Client: The target is the SseB protein N-terminal domain-containing protein from Bacillus: MSLLEISPLDEALVEALQNEEKRGYFYEILQKSNLFVVASVEGDTTVDEEGDLISTNNTQLQIHYFEMEEGLMLPLYSDLKHLEMVIPEECPYVSMNAVELLRTIDLEANVILNPGTKFQKLFVKEEIEAICDNSIFDVFTKKNK

The starting minibinder is: VRLRFRRRSSTSEELDAMQAISLLRVFGSLTVRFVAYGELYEVTRNPEAEDEEHAFSYERVFQ

Predicted complex (target, then binder):
Amino acid sequence: MSLLEISPLDEALVEALQNEEKRGYFYEILQKSNLFVVASVEGDTTVDEEGDLISTNNTQLQIHYFEMEEGLMLPLYSDLKHLEMVIPEECPYVSMNAVELLRTIDLEANVILNPGTKFQKLFVKEEIEAICDNSIFDVFTKKNK
Amino acid sequence: VRLRFRRRSSTSEELDAMQAISLLRVFGSLTVRFVAYGELYEVTRNPEAEDEEHAFSYERVFQ
Repeated sequence: MSLLEISPLDEALVEALQNEEKRGYFYEILQKSNLFVVASVEGDTTVDEEGDLISTNNTQLQIHYFEMEEGLMLPLYSDLKHLEMVIPEECPYVSMNAVELLRTIDLEANVILNPGTKFQKLFVKEEIEAICDNSIFDVFTKKNK
Repeated sequence: VRLRFRRRSSTSEELDAMQAISLLRVFGSLTVRFVAYGELYEVTRNPEAEDEEHAFSYERVFQ
């Protein structure tokens, strides 16, 4: 029984922290990963075959940001287990592709992935921009030459 | 764009406060603010508290 199953993104993060050559791989996995965010939903939704609510064109998604001394902050989660450690009860959340989500959020916001866990990573807004326009990969290409 | 979310119980400012508390622990900050349903809330950390029950509080803020 895999109660502590680690997502591919979590594994890639740990590898990147231990080996600089794995940082590009982390961002590649991130681009293929879904992230979870706690959010409020208004408007029309549908239910898929698995019972999950799915947004429509008439759905409004309200992402809840946190204003701190460190700046505007948005917590995100790579796995529902990490979210459940913060909110140990049923809560509304949205799951979407990481890059799509990052392109959607407030331009002033920083992201803290998996807060309070060993899979935690802070993304400052400059890093988020580089992920969204793929310029984050240019550093790795030049570095290896 | 495809969005998925789990069918939920009710959303409340208490759920937001749980995330706010997590952030205060991560950064070691004293306060964080958030908006829930058009209302402004502030979560405050008491660094003098040694007991989890009294370490954090939150209140709606009138401005």

Consultant: Every structure and binding effect described here is a computational prediction, not a measurement.

Client: In the first round, does Phe34Leu, in the binder's second strand, improve the fit with the target?

Consultant: No, predicted binding worsens greatly. Phe34 rests against target Phe66, whereas the leucine variant cannot be placed reliably. The smaller side chain probably cannot replace the contact between aromatic rings. The starting design remains the current lead.

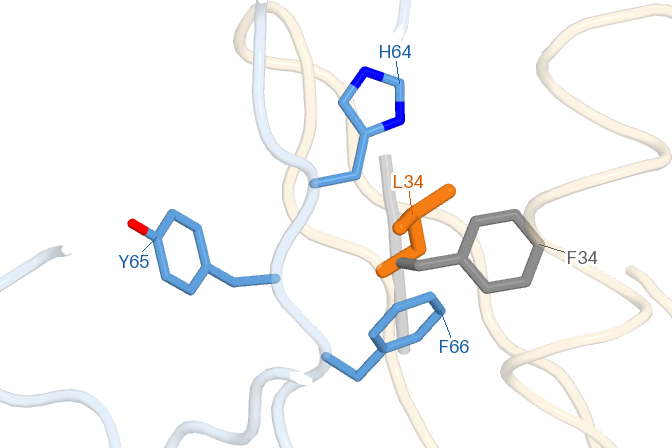
Phe34Leu with target His64, Tyr65 and Phe66, showing the old side chain in gray, the new in orange and target residues in blue. Only one of the repeated predictions is pictured each time, with dashes for its possible hydrogen bonds; the discussion ignores those that don't recur across predictions.

Client: Is Leu15Ile, in the binder's helix, worth pursuing?

Consultant: Not for binding, which is predicted to be about the same. The beta-branched isoleucine keeps leucine's contacts with target Ile87 and Cys91 but loses Glu89, apparently at little cost. Leu15 stays.

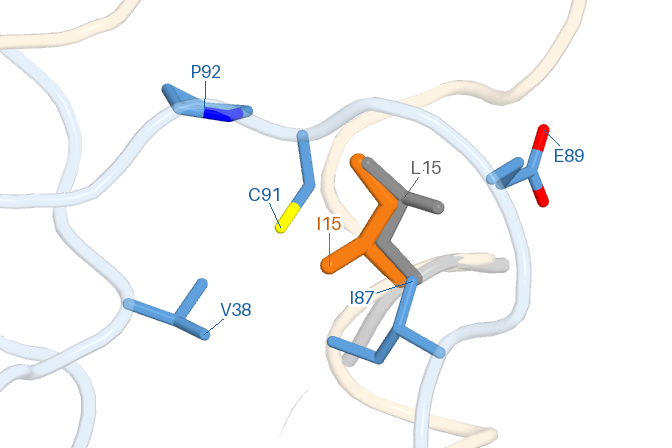
Leu15Ile with target Ile87, Glu89 and Cys91.

Client: Is complex formation favoured or disfavoured by the loop substitution Arg8Phe?

Consultant: Neither, in the prediction. Arginine touches target Pro92, and the ring adds Cys91, while binder Leu3, Arg4 and Arg6 each lose a contact. The current lead stands.

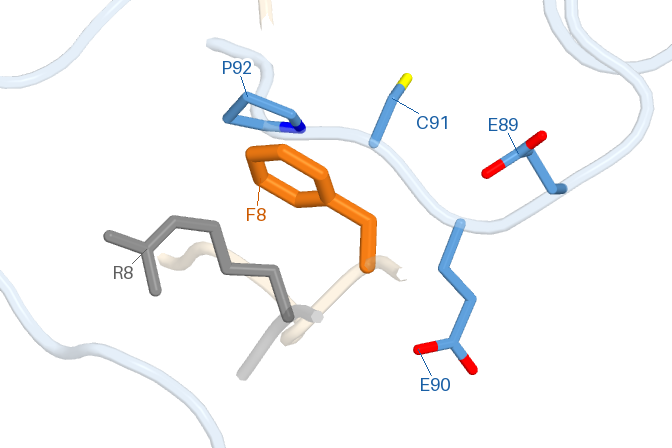
Arg8Phe with target Cys91 and Pro92, the old binder overlaid on the new pose.

Client: Does Arg8Met tend to improve or spoil binding?

Consultant: It is predicted to do neither. Methionine meets target Pro92 as arginine does, suggesting that this contact needs no positive charge. Arg8 is retained.

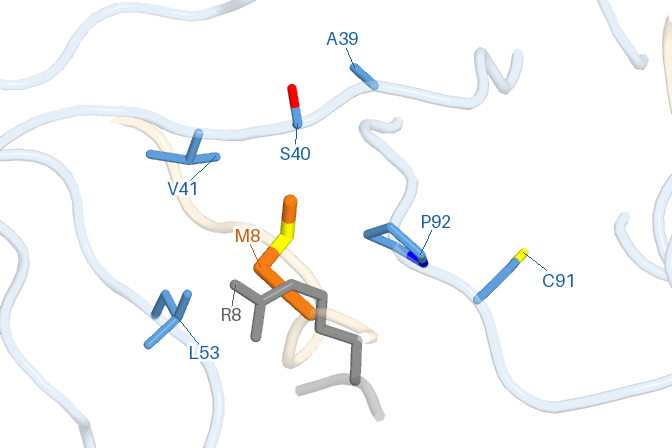
Arg8Met with target Cys91 and Pro92.

Client: Is the loop variant Thr11Asp a poorer binder than the current lead?

Consultant: No, it is modelled as roughly equivalent. Threonine touches target Pro92, while the charged aspartate finds no stable partner, so that contact seems dispensable. Thr11 stays.

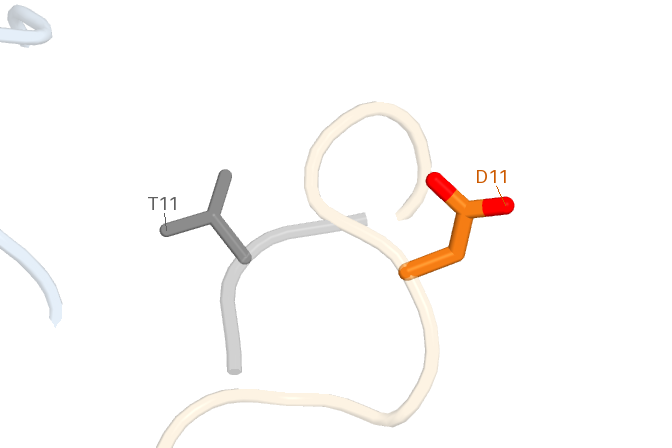
Thr11Asp, the old binder overlaid on the new pose, with no target residue near enough to draw.

Client: Does Gln19Leu, in the helix, improve complementarity?

Consultant: No, predicted binding is essentially unchanged. Leucine keeps glutamine's contacts with target Val38, Phe66 and Ile87, but loses Pro75, Val86 and the hydrogen bond to Tyr77. Easier burial of a nonpolar side chain may offset those losses. Gln19 remains.

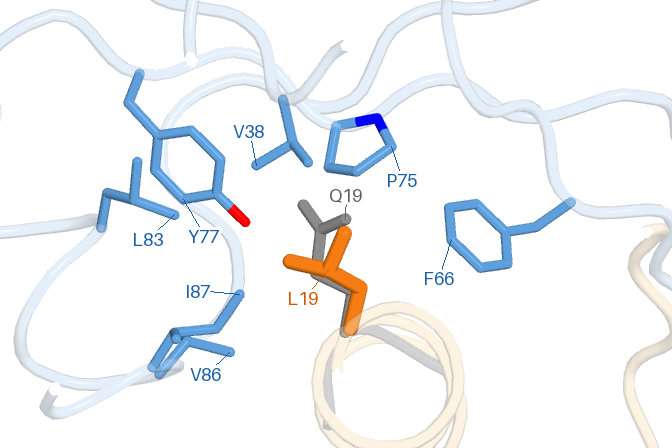
Gln19Leu with target Val38, Phe66, Tyr77 and Ile87.

Client: Is Val32Leu, in the second strand, worth pursuing?

Consultant: Not for binding, as the prediction hardly moves. Both side chains lie against target Phe66 and Met68, so the extra carbon reaches no new partner. Val32 stays.

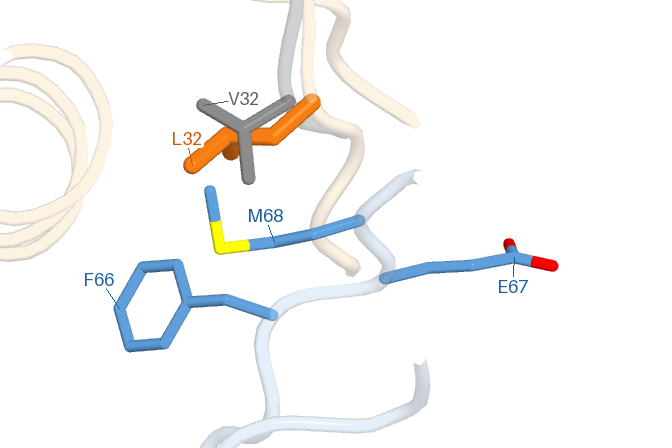
Val32Leu with target Phe66 and Met68.

Client: Does Leu15Phe favour or disfavour the complex?

Consultant: Neither, as modelled. The ring keeps the contacts with target Ile87, Glu89 and Cys91 and adds Pro92. This helix position seems to accept several hydrophobic shapes, and the starting design is still the current lead.

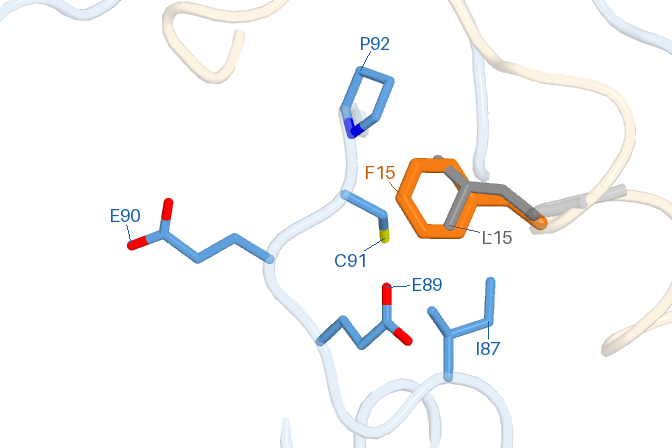
Leu15Phe with target Ile87, Glu89, Cys91 and Pro92.

Client: Does Asp16Leu, also in the helix, tend to improve or spoil binding?

Consultant: It is predicted to improve it. Aspartate sits against target His64 and Phe66 and hydrogen-bonds to the histidine. Leucine gives up that bond but keeps both neighbours. Stripping water from a carboxylate is costly, so a hydrophobic side chain probably suits this aromatic patch better. Elsewhere, binder Phe5 gains contacts while Arg4 and Arg6 each lose one. This variant becomes the current lead.

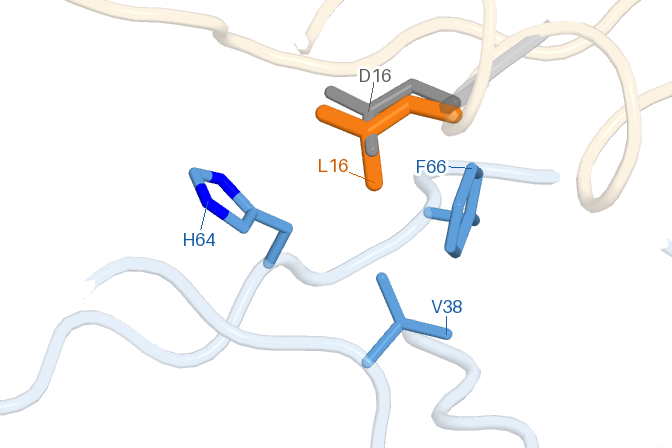
Asp16Leu with target Val38, His64 and Phe66.

Client: With Leu16 in place, does the helix substitution Ser22Ala make a poorer binder?

Consultant: No, it is expected to be about equivalent. Alanine touches target Val86 as serine does, suggesting that the hydroxyl adds little. Ser22 is kept.

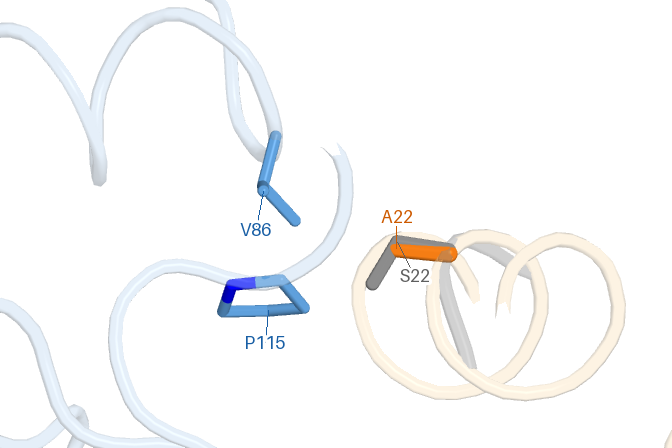
Ser22Ala with target Val86 and Pro115.

Client: Does Arg2Phe, in the loop before the first strand, improve the fit?

Consultant: No, computed binding is much the same. Arginine leans on target Ile54, whereas the ring only grazes Leu61, Tyr93, Val94 and Ser95, apparently finding no snug site. Arg2 stays.

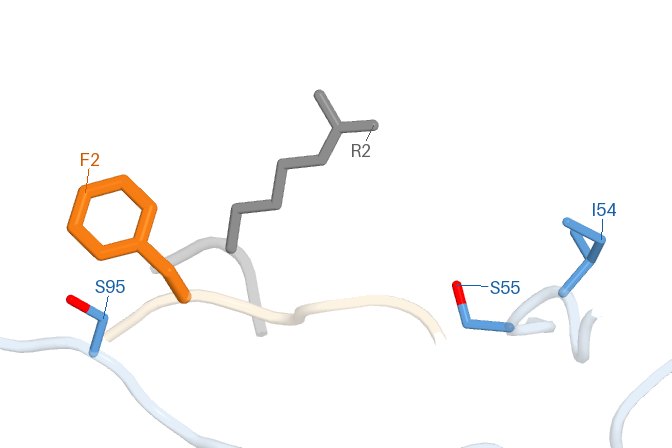
Arg2Phe with target Ile54, Ser55 and Ser95.

Client: Is Ser22Gly worth pursuing?

Consultant: Not for predicted binding, which holds about level. Without a side chain, the position loses its steady contact with target Val86, and binder Gln19 loses target Pro75. Neither contact appears essential, and the current lead stands.

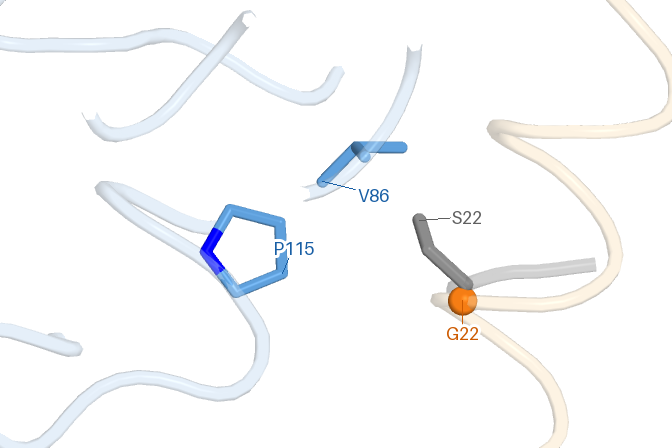
Ser22Gly with target Val86 and Pro115.

Client: Is complex formation favoured or disfavoured by Ala20Leu, in the helix?

Consultant: Strongly disfavoured, in the prediction. Alanine's methyl group sits against target Phe66, and with leucine no dependable bound arrangement emerges. The likely reason is that the space is too tight for a larger side chain. Ala20 stays.

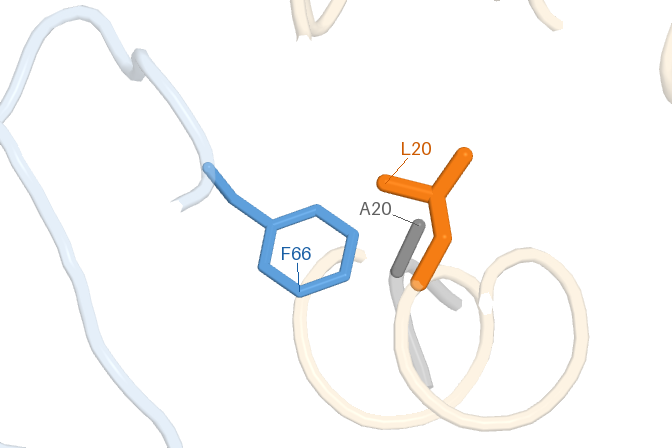
Ala20Leu with target Phe66.

Client: Does the helix substitution Met18Tyr tend to improve or spoil binding?

Consultant: It seems to do neither, as modelled. Tyrosine keeps methionine's contact with target Ile87, adds Pro88 and hydrogen-bonds to Glu89. Losses at binder Phe5 and Leu15 may offset the gains. Met18 remains.

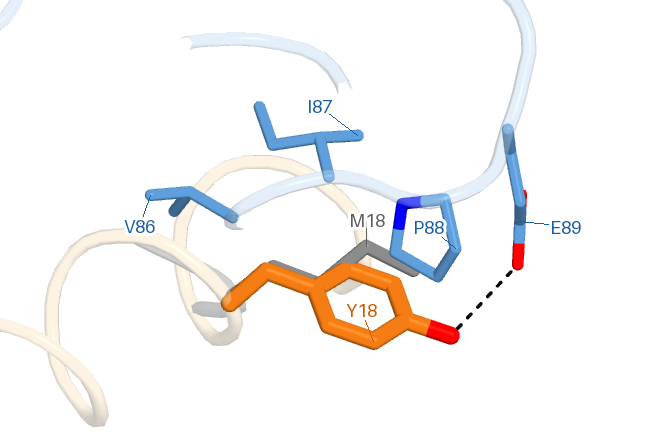
Met18Tyr with target Ile87, Pro88 and Glu89.

Client: Is Ser12Met, at the start of the helix, a poorer binder than the current lead?

Consultant: No, it is predicted to bind better. Serine only brushes target Ser40, while methionine settles against both Ser40 and Pro92, so its long, flexible side chain plausibly fills a gap. Elsewhere in the binder, Arg6 gains a salt bridge to target Glu90 and Tyr37 meets target Ser40, while binder Leu3 and Phe5 lose contacts. Met12 joins Leu16 in the current lead.

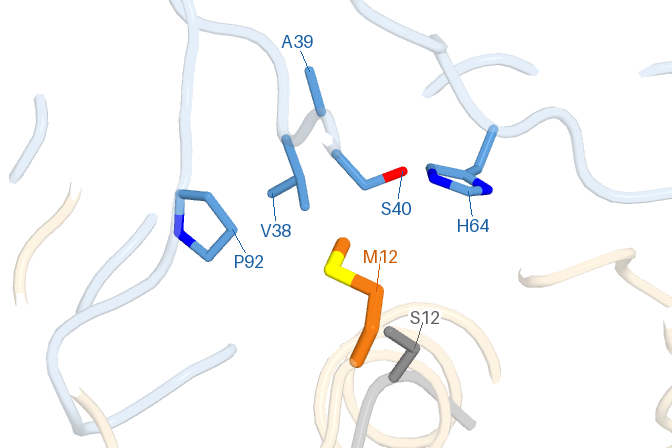
Ser12Met with target Ser40 and Pro92.

Client: In this round, does Met18Phe improve complementarity?

Consultant: No, predicted binding is about unchanged. The ring keeps the contact with target Ile87 and adds Pro88, as tyrosine does. The contacts do not explain why this brings no benefit. Met18 stays.

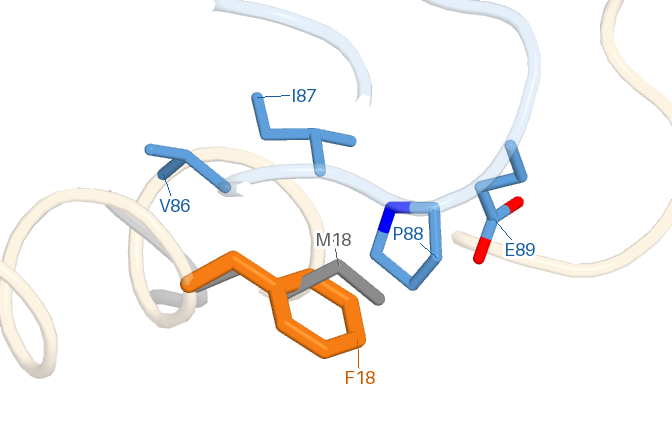
Met18Phe with target Ile87 and Pro88.

Client: Which design is best overall?

Consultant: The one carrying Asp16Leu and Ser12Met, which has a confidently modelled interface and is predicted to bind far better than the start: VRLRFRRRSSTMEELLAMQAISLLRVFGSLTVRFVAYGELYEVTRNPEAEDEEHAFSYERVFQ

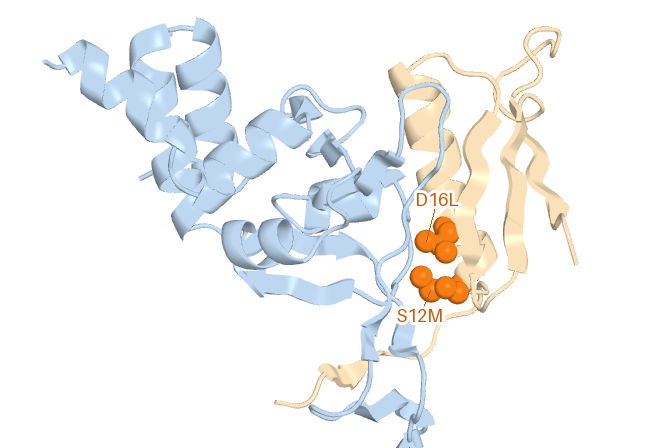
The final complex, with the target in pale blue, the binder in pale orange and the side chains from Ser12Met and Asp16Leu as orange spheres.

Client: What does this target want from a binder?

Consultant: The predictions favour a closely fitted, largely nonpolar surface around target Phe66. On the binder, that means leucine over aspartate at 16, a small alanine at 20 and an aromatic ring at 34, with Gln19, Leu23 and Val32 completing the patch. They also favour methionine over serine at binder position 12, reaching target Ser40 and Pro92. Binder Arg4 forms salt bridges with target Glu50 and Asp52, and binder Phe27 covers target Met68 and Met73, though no substitution tests their importance.

Binder positions 2, 8, 11, 15, 18, 19, 22 and 32 tolerate the alternatives tried without clear gain, even where an aromatic ring adds contacts. The changes to avoid, by these predictions, lie beside target Phe66: enlarging binder Ala20 to leucine, or trading the ring of binder Phe34 for leucine.